# Reading a nanobody interface on a small helical protein

## The target and its site

Our target is UPF0122 protein GX060_08955, from a Bacillota bacterium; the sequence shown may be only one domain of it. The binder is a nanobody, a single antibody domain that reaches its target mainly through three loops, CDR1, CDR2 and CDR3. Here are the two chains, each numbered sequentially from its first residue rather than by an antibody scheme.

Target sequence: MEHFIRVYQLFSFYGQLLTEKQRLAVEWYFGHDLSLAEIASELGISRQAVHDLLKRAEQTLTAYEEKLGLAESYARRQEQLAKLDQLLKQLRDDEADPRWQQVFALLAELSK

Starting nanobody: EVQLVESGGGLVQAGGSLRLSCVASGITVRYSYLAWYRQPPGNERDWVATIGPRGTLDADSVKGRFTVSRDNAKNTLYLQMNSLEPEDTATYYCWDILQEIWGQGTLVTVSS

Here is the predicted structure of the unmutated complex.
Amino acid sequence: MEHFIRVYQLFSFYGQLLTEKQRLAVEWYFGHDLSLAEIASELGISRQAVHDLLKRAEQTLTAYEEKLGLAESYARRQEQLAKLDQLLKQLRDDEADPRWQQVFALLAELSK
Amino acid sequence: EVQLVESGGGLVQAGGSLRLSCVASGITVRYSYLAWYRQPPGNERDWVATIGPRGTLDADSVKGRFTVSRDNAKNTLYLQMNSLEPEDTATYYCWDILQEIWGQGTLVTVSS
């Protein structure tokens, strides 16, 4: 379950870097919920070849993220923006609140 | 405002070398995810290489011949292209992945 979601998330960042066959197989299997047999029929290859193709694609996507960390960086940025929004909503009427330091720290990181 | 400005393109004979530059403003190249793409005449843009804060990836078509790098002090991305072939003829673009900003492109022509 978490693996399925994780692979498709990585695909959103790195799908353009895969071969066309890998990209089609991943999109059909993870995005459109086709079976291995259905994908095999569409590509004109065996079910085992589809399984191997998907395995290599998943390994490739994982290796790309290990090398670059693009998905992790995006998630961290979104998390920081959400925390900043929450702090600003909580602080809007209290100039003296010491949490203003957290606001400025997040702004500095997001400005890099 | 984020801006990316490519330069260094030109005419070169097969087997030759060129280094492309992409000068960035409005972002800090050290912390950015930047890519080179190329668009051969009459074709779609193809991925060439990506650099992030901790690593790089190269397309198989240019592996061993092209090297992506950066100079953080000059806020500049580079593409070193060696062993050029006529098939490398294209307009080369730099691309900020997370900001989704393209440069204007620089033309590379490789003669036989």
């Amino acid at each position: 379950m978490e693996h399925f979601i994780r692979v498709y998330q990585l695909f959103s960042f790195y799908g353009q870097l895969l071969t066309e066959k890998q990209r089609l197989a991943v999109e059909w299997y993870f995005g459109h919920d086709l079976s291995l047999a259905e994908i095999a029929s569409e590509l004109g290859i065996s079910r085992q070849a589809v399984h191997d193709l998907l395995k290599r694609a998943e390994q490739t996507l994982t290796a790309y993220e290990e090398k670059l960390g693009l998905a992790e960086s995006y998630a961290r940025r979104q998390e920081q923006l959400a925390k900043l929004d929450q702090l600003l909503k909580q602080l809007r009427d209290d100039e003296a609140d010491p949490r203003w330091q957290q606001v400025f720290a997040l702004l500095a990181e997001l400005s890099k | 405002e984020v801006q990316l400005v490519e330069s260094g393109g030109g005419l070169v004979q097969a087997g030759g070398s060129l280094r492309l530059s992409c000068v960035a403003s409005g972002i800090t190249v050290r912390y950015s995810y930047l890519a080179w793409y190329r668009q051969p005449p009459g074709n779609e843009r193809d991925w060439v290489a990506t650099i992030g804060p901790r690593g790089t990836l190269d397309a198989d078509s240019v592996k061993g011949r092209f090297t992506v790098s950066r100079d953080n002090a000059k806020n500049t991305l580079y593409l070193q292209m060696n062993s050029l072939e006529p098939e490398d003829t294209a307009t080369y673009y730099c691309w900020d992945i997370l900001q989704e900003i393209w440069g204007q492109g620089t033309l590379v022509t490789v003669s036989s």

Nothing here was measured: the structures are predicted, and every effect on binding is a computed judgement, drawn from how a structure prediction model rated the interface.

The site is almost entirely helical. One stretch of the target runs from Phe13 to Leu17, another from Tyr64 to Leu68. Gly69 sits in a loop, and a further helical stretch carries Leu70, Glu72, Ser73 and Arg77. Greasy side chains lie close to charged ones.

In the starting pose, the binder's Tyr33 in CDR1 sat over target residues Leu68, Gly69, Leu70 and Ser73, with hydrogen bonds to the backbone of Leu68 and Gly69 and to Ser73. From CDR2, Thr50, Arg54 and Leu57 all met Leu68. Ile97 and Leu98 in CDR3 touched Leu70, while the framework residues Tyr37 and Trp47 met Gln16 and Leu17. This design was our first reference.

## CDR2 against the Tyr64 to Leu68 helix

The first variant carried two CDR2 substitutions, Thr50Ser and Gly52Pro. The modelled interface deteriorated sharply, and the reference stayed as it was. Thr50 had rested against the target's Leu68, and Gly52 had only grazed it. With both changed, the model could not settle on a placement it trusted. Proline is much more rigid than glycine, which may have disturbed the loop, but the pair doesn't tell us which substitution mattered.

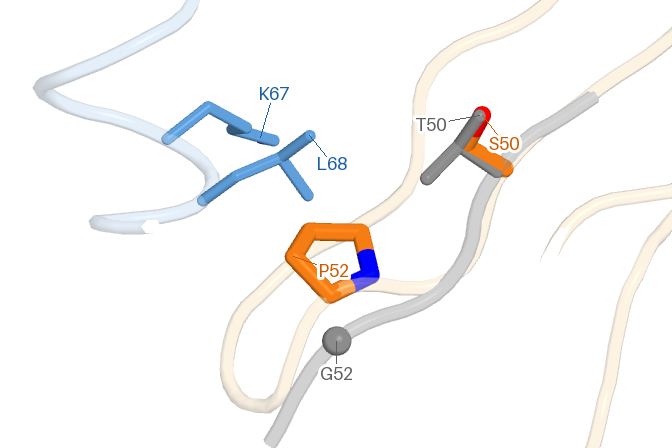
Close-up of Thr50Ser and Gly52Pro, old side chains gray and new ones orange, laid onto the earlier design's pose beside the target's Lys67 and Leu68 in blue. Each close-up shows one of several predicted models, with close polar atoms joined by dashes; the text follows the consensus of the predictions, so the two can differ.

Next came Arg54Val, a single substitution further along CDR2. It was predicted to be severely damaging, so the reference was kept. The arginine side chain had hydrogen-bonded to the backbone of the target's Glu65 and lain against Leu68. Valine is uncharged and cannot make that hydrogen bond, a likely reason for the loss. No reliable pose came back to show where it went.

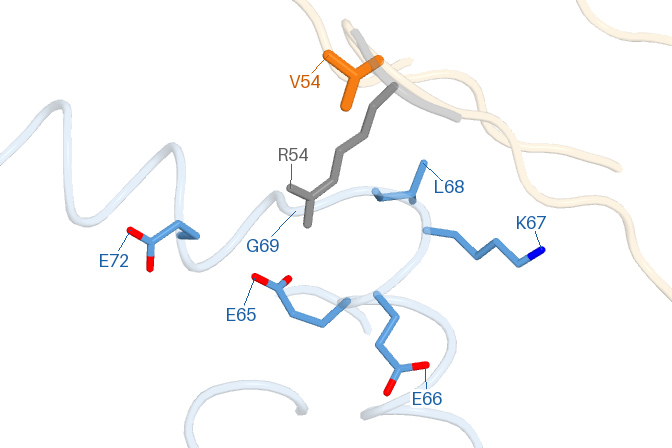
Close-up of Arg54Val near the target's Glu65, Glu66, Lys67, Leu68, Gly69 and Glu72.

The following variant paired Tyr31Arg in CDR1 with Leu57His in CDR2. By the model, it was far less likely to bind, and neither substitution was carried forward. Tyr31 had no lasting contact with the target, whereas Leu57 was tucked against Tyr64, Lys67 and Leu68. Histidine is more polar than leucine and probably suits that greasy contact less well. Still, the two changes came together, and the predicted pose was too uncertain to read.

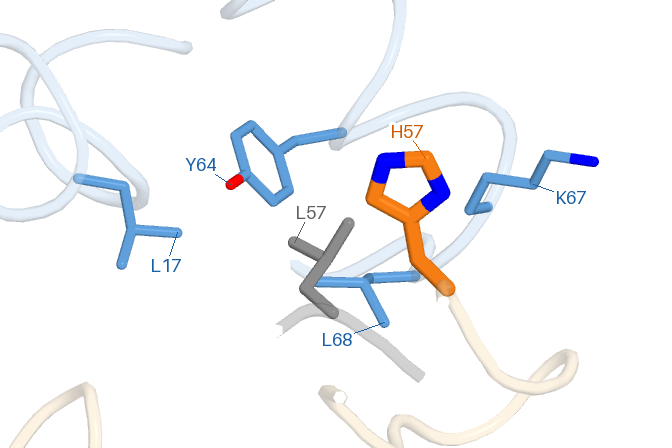
Close-up of Leu57His near the target's Leu17, Tyr64, Lys67 and Leu68.

Leu57His then appeared again, this time beside Arg54Leu. The interface was again predicted to be much worse, and the reference held. Leucine could offer grease to the target's Leu68 but not the arginine's hydrogen bond to the Glu65 backbone, which may have contributed. With histidine at 57 as well, the damage can't be assigned to either position, and the model gave no dependable arrangement.

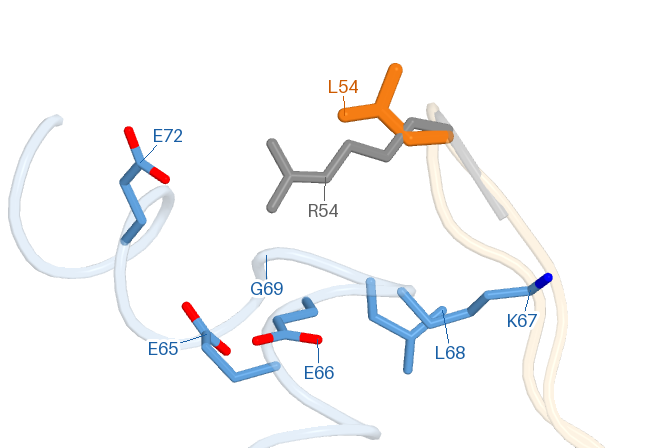
Close-up of Arg54Leu, laid onto the earlier design's pose, near the target's Glu65, Glu66, Lys67, Leu68, Gly69 and Glu72.

## CDR2 and CDR3 around the Gly69 loop

Now the changes reached across two loops: Thr50Gln in CDR2 and Ile97Thr in CDR3. The modelled interface deteriorated, plainly though less drastically, and the reference did not change. The binder shifted on the target. Gln50 touched Leu70 as well as Leu68, and Thr97 moved from Leu70 to Phe13. Pro53 and Arg54 picked up contacts with Gly69, and the backbone of Arg54 bonded to that of Leu68. Against those gains, Tyr33 lost its contact with Leu68 and its hydrogen bonds to the backbone of Leu68 and Gly69. That loss may explain the result, but the pair leaves the cause shared.

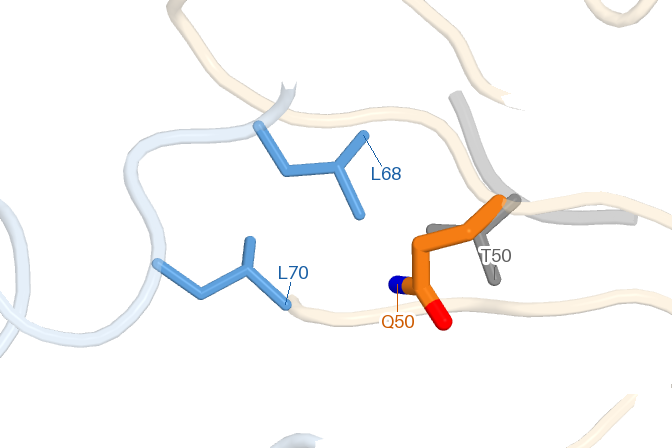
Close-up of Thr50Gln near the target's Leu68 and Leu70.

At position 57, the next substitution was Leu57Ile, on its own. It was predicted to be advantageous, and isoleucine entered the reference. The new side chain met the same three target residues as the old one: Tyr64, Lys67 and Leu68. Elsewhere, Tyr33 gave up its hydrogen bond to Ser73. Isoleucine is as greasy as leucine but branches closer to the backbone, so its shape may fit a little better; the listed contacts themselves don't account for the gain.

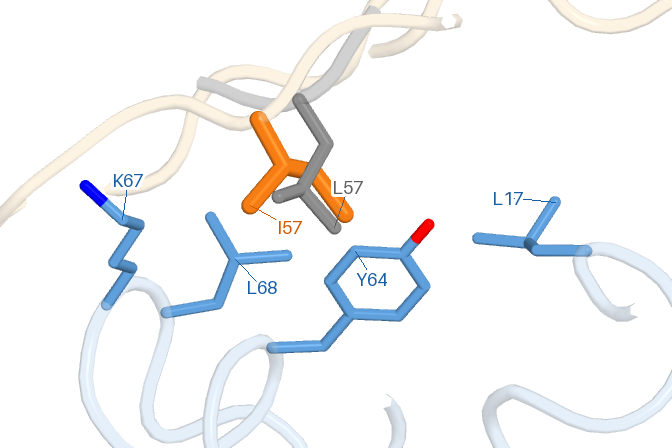
Close-up of Leu57Ile near the target's Leu17, Tyr64, Lys67 and Leu68.

Two CDR2 glycines were then replaced with acids, Gly52Asp and Gly55Glu. The model judged this variant far less likely to bind, so both glycines remained. Before the change, Gly52 had skimmed Leu68, and Gly55 had come near Lys67 and Leu68. An acid might be expected to like the target's Lys67, yet no trustworthy pose showed such a pairing. The added bulk where glycine had none is a plausible problem, with the share of each substitution unknown.

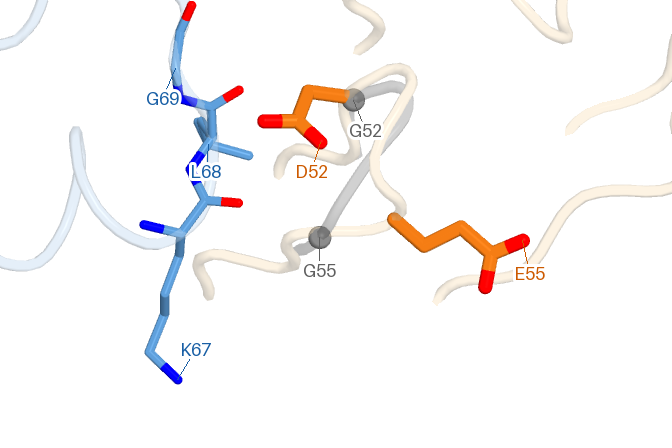
Close-up of Gly55Glu and Gly52Asp, laid onto the earlier design's pose, near the target's Lys67, Leu68 and Gly69.

## CDR1 and CDR3 over Leu70

Attention moved to the other side of the interface with Tyr33Ile in CDR1 and Leu98Ile in CDR3. The modelled interface was much poorer, and the reference was retained. The whole pose shifted. Ile33 touched Tyr14, Leu68 and Leu70, while Ile98 left Leu70 for Phe13. Pro53 gained contacts with Gly69 and Leu70, and Tyr31 exchanged Lys112 for Arg77. In the framework, Tyr37 lost its hydrogen bond to Gln16, and Trp47 lost Leu17. Isoleucine has no aromatic ring to lay over the Gly69 loop, one possible reason, though Leu98Ile may have played its part.

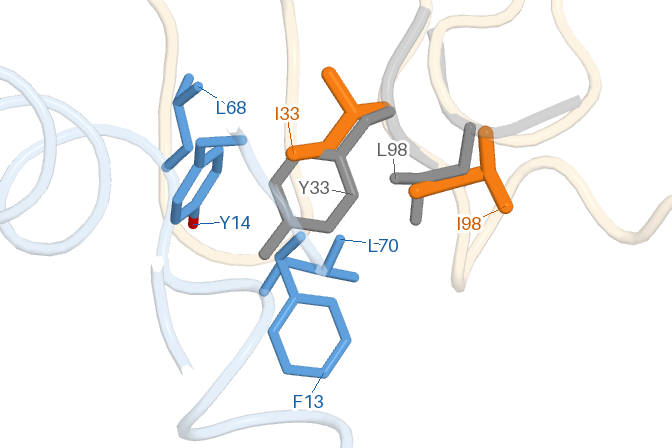
Close-up of Tyr33Ile and Leu98Ile, with the old binder laid onto the new pose, near the target's Phe13, Tyr14, Leu68 and Leu70.

## Along CDR2 again, from 50 to 57

Thr50Asn and Arg54Val made up the next variant. It was predicted to be badly damaging, and the reference stood. In this reference, Arg54 did more than before: besides bonding to the Glu65 backbone and touching Leu68, it formed a salt bridge with the target's Glu72. Valine cannot carry the positive charge that bridge needs. Arg54Val had already been strongly unfavorable alone in the starting design, so it probably contributed here; the effect of Asn50 remains hidden, with no settled pose to inspect.

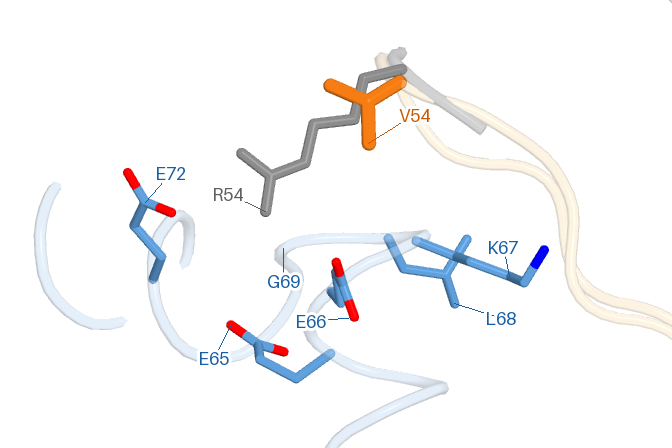
Close-up of Arg54Val, laid onto the earlier design's pose, near the target's Glu65, Glu66, Lys67, Leu68, Gly69 and Glu72.

A single substitution followed at the loop's edge, Thr56Lys. The model found the variant less likely to bind, and threonine was kept. Both side chains made only light contact with the target's Lys67 and Leu68. The lysine did bring a second positive charge near Lys67, which may have been unwelcome. Tyr33 also lost its hydrogen bonds to the backbone of Leu68 and Gly69, Tyr31 lost Lys112, and the binder's Glu44 came close to the target's Glu20, acid facing acid.

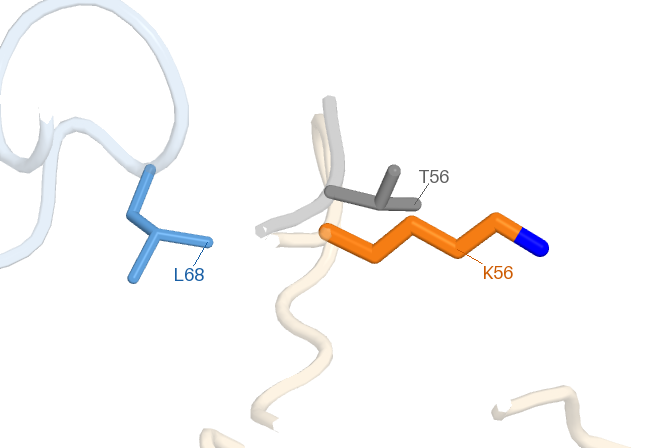
Close-up of Thr56Lys near the target's Leu68.

Next door, Gly55Ser was tested alone. The predicted interface suffered heavily, so glycine stayed in the reference. On paper the serine looked useful, because its side chain gained a hydrogen bond to the backbone of Lys67. Tyr37 also bonded to the backbone of Gln16, and Leu98 reached Phe13. Meanwhile, Tyr33 let go of Gly69, and Tyr31 of Lys112. Even a small side chain may crowd this spot, but these contacts don't explain so large a drop.

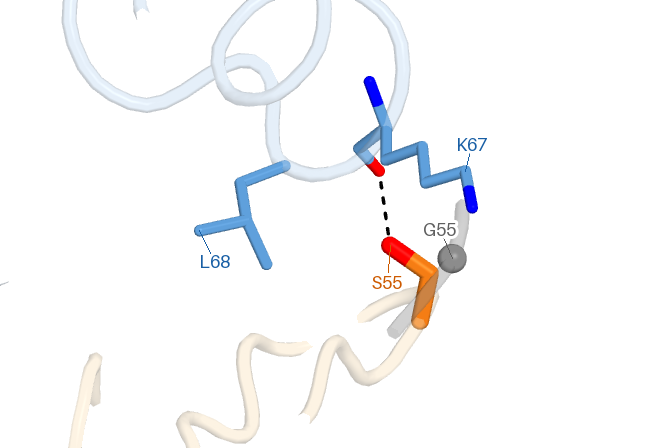
Close-up of Gly55Ser near the target's Lys67 and Leu68.

Position 57 returned with Ile57Arg. Here too the modelled interface deteriorated severely, and isoleucine was retained. Ile57 had been nestled against Tyr64, Lys67 and Leu68. Arginine would put a positive charge beside Lys67 where a greasy side chain had been, a likely mismatch. The model offered no pose firm enough to show what the arginine actually did.

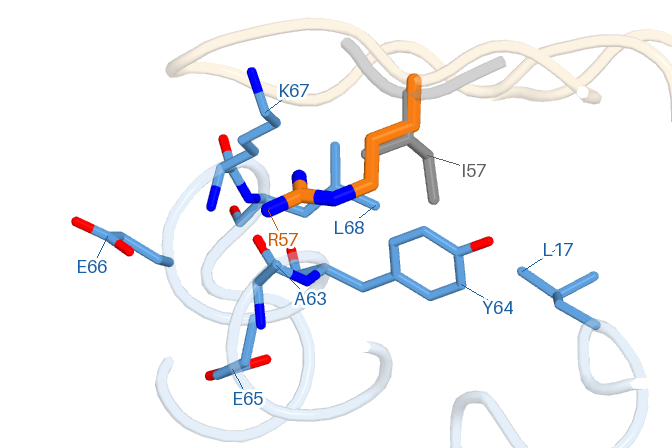
Close-up of Ile57Arg, laid onto the earlier design's pose, near the target's Leu17, Ala63, Tyr64, Glu65, Glu66, Lys67 and Leu68.

## CDR1 and CDR3 beyond the loop

Positions 33 and 98 changed together once more, as Tyr33Phe and Leu98Glu. This variant was more likely to bind, by the model, and both substitutions joined the reference. Phe33 kept the tyrosine's contacts with Leu68, Gly69, Leu70 and Ser73 but gave up the hydrogen bonds to the backbone of Leu68 and Gly69. Glu98 replaced a greasy contact with Leu70 by a salt bridge to the target's Arg77. That pairing of opposite charges may have helped, although no variant separated it from the change at 33.

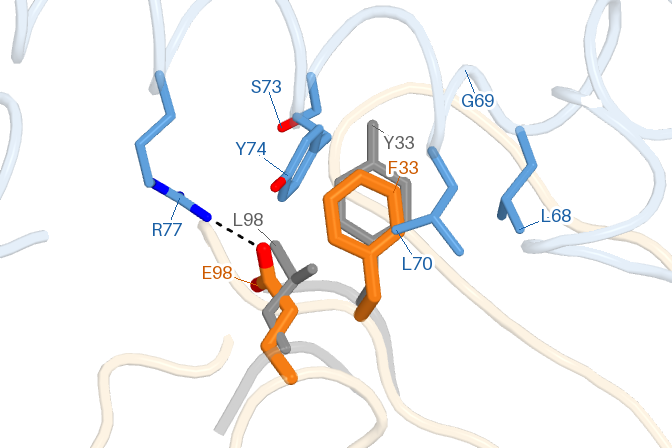
Close-up of Tyr33Phe and Leu98Glu near the target's Leu68, Gly69, Leu70, Ser73, Tyr74 and Arg77.

In the middle of CDR3, Ile97Ala was tried by itself. It was predicted to be highly damaging, and isoleucine was kept. That may surprise us, since Ile97 had only skimmed Leu70. Ala97 made no lasting contact at all, and Phe33 lost Leu68, Gly69 and Ser73. Pro53 gained Leu70 and Ser73, and Arg54 gained a salt bridge with Glu65, without rescuing the prediction. The smaller alanine may have left a gap that let neighboring residues move.

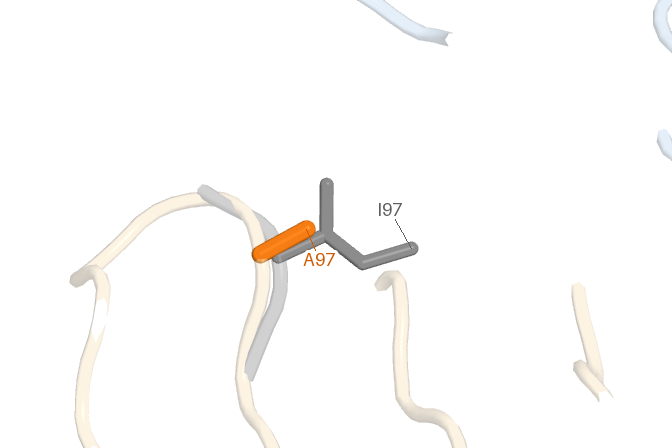
Close-up of Ile97Ala, with the old binder laid onto the new pose and no target residue close enough to be drawn.

## CDR2 between the two helical stretches

Arg54Tyr, a lone substitution, came next. The modelled interface was worse, and arginine remained in place. The arginine had held the backbone of Glu65 and formed its salt bridge with Glu72; the tyrosine did neither and made only passing contact with Lys67 and Arg76. Tyrosine is large and can hydrogen-bond, but it lacks arginine's positive charge, the probable shortfall beside these acids.

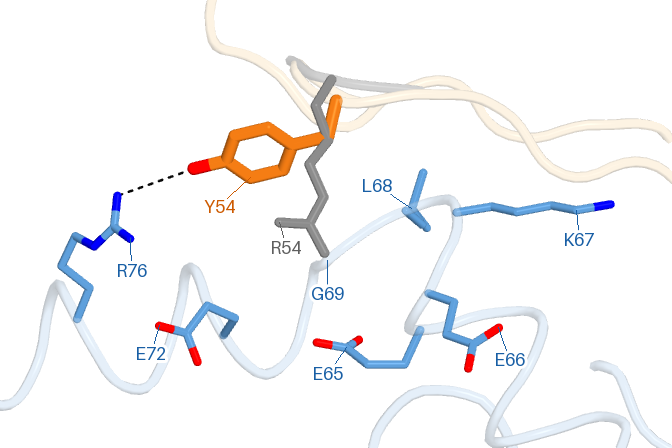
Close-up of Arg54Tyr near the target's Glu65, Glu66, Lys67, Leu68, Gly69, Glu72 and Arg76.

The next variant joined Arg30Ser in CDR1 to Thr50Trp in CDR2. The modelled interface improved, and both substitutions were carried forward. Neither Arg30 nor Ser30 held any steady contact with the target. At 50, threonine had met only Leu68, while tryptophan spread over Tyr14, Gln16, Leu17 and Leu68. Trp95 in CDR3 also gained Gln16, though Trp47 lost Tyr64. The large aromatic surface is a reasonable explanation, but this pair alone cannot rule out a contribution from position 30.

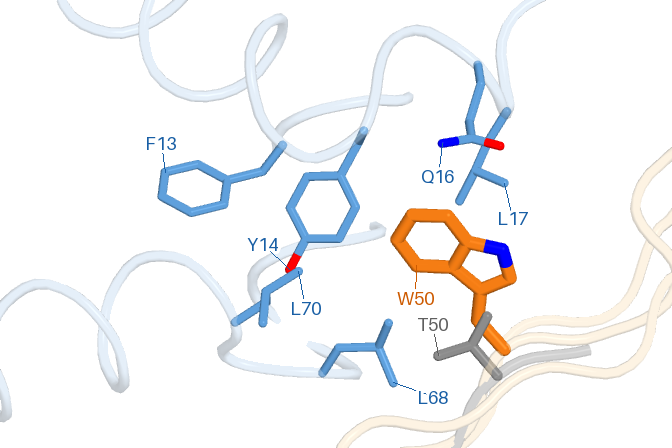
Close-up of Thr50Trp near the target's Phe13, Tyr14, Gln16, Leu17, Leu68 and Leu70.

Two neighbors were then trimmed together, Thr56Ala and Ile57Val. The pair was predicted to be tolerated, with essentially no change, so the reference was left alone. Ala56 still brushed Lys67 and Leu68, as the threonine had, and Val57 kept the contacts with Tyr64, Lys67 and Leu68. Valine is slightly smaller than isoleucine but just as branched and still greasy, which fits the flat result.

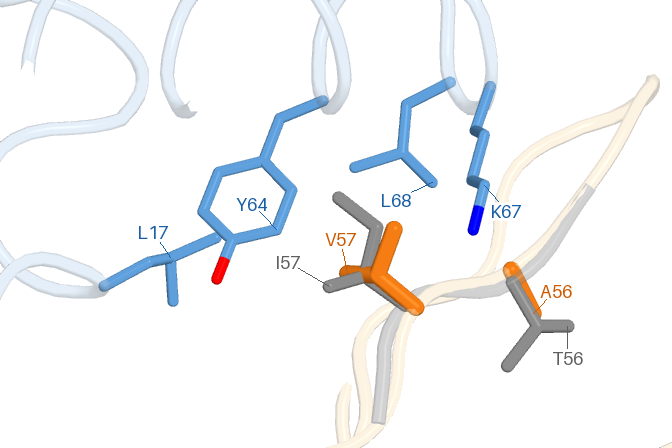
Close-up of Ile57Val and Thr56Ala near the target's Leu17, Tyr64, Lys67 and Leu68.

Finally, Trp50Leu tested position 50 in isolation. The variant was less likely to bind, by the model, and tryptophan stayed. Leucine held on to Leu17 and Leu68 but lost Tyr14 and Gln16. Tyr37 dropped its hydrogen bond to Gln16, and both Arg54 and Ile57 lost contact with Leu68, while Trp47 regained Tyr64. Leucine's smaller, nonaromatic side chain probably covers too little of this surface.

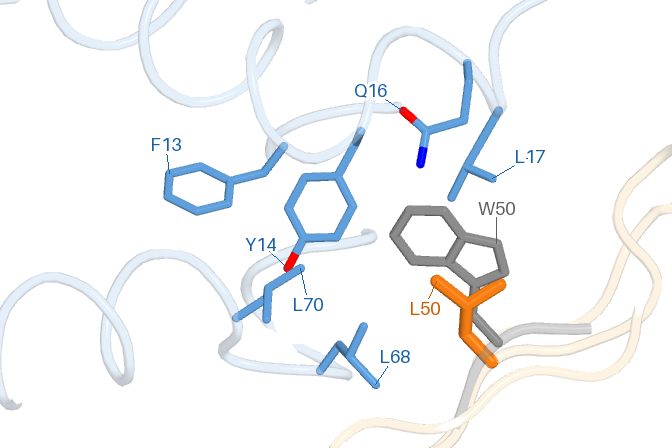
Close-up of Trp50Leu near the target's Phe13, Tyr14, Gln16, Leu17, Leu68 and Leu70.

## What this target wants from a binder

The best design overall was therefore the reference that gained Ser30 and Trp50, on top of Ile57, Phe33 and Glu98. By prediction, its interface was far better than that of the starting nanobody.

Final nanobody: EVQLVESGGGLVQAGGSLRLSCVASGITVSYSFLAWYRQPPGNERDWVAWIGPRGTIDADSVKGRFTVSRDNAKNTLYLQMNSLEPEDTATYYCWDIEQEIWGQGTLVTVSS

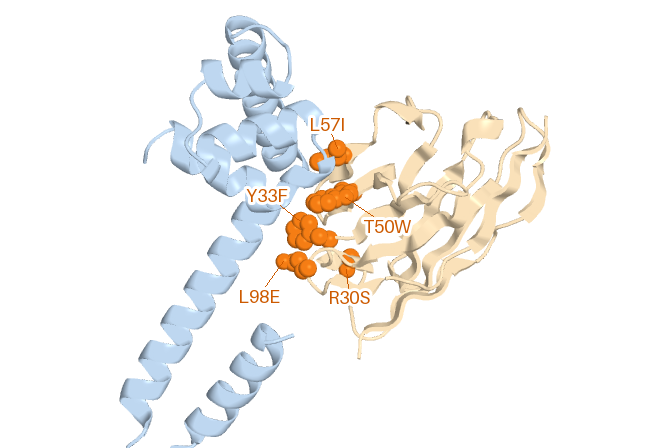
The whole final complex, target pale blue and binder pale orange, with the side chains that differ from the start as orange spheres.

The predictions favor a CDR2 that does most of the gripping. At position 50, they favor a broad aromatic side chain reaching from Tyr14 and Leu17 across to Leu68; leucine in its place was worse. Serine, glutamine and asparagine did poorly there too, but always alongside another change. At 54, they favor arginine, close to the Glu65 backbone and Glu72. Valine and tyrosine each failed to replace it alone, and leucine fared badly in a pair.

Position 57 calls for a greasy, branched side chain against Tyr64, Lys67 and Leu68. Isoleucine was preferred to leucine, valine looked equivalent when paired with Ala56, and arginine was strongly disfavored. Histidine appeared only in poor pairs. Gly55 is best left as glycine, and Gly52 probably is too, though it was never changed alone. At 56, lysine is best avoided.

On the other side, an aromatic residue at 33 appears to suit the Gly69 loop, and an acid at 98 can face Arg77. Both lessons come from paired changes, so they are held more loosely. Ile97 deserves protection even though it hardly touches the target, since alanine there was so costly. Tyr37, Trp47 and Trp95 also contribute contacts around Gln16 and Leu17, but they were never varied, so their importance remains an open question.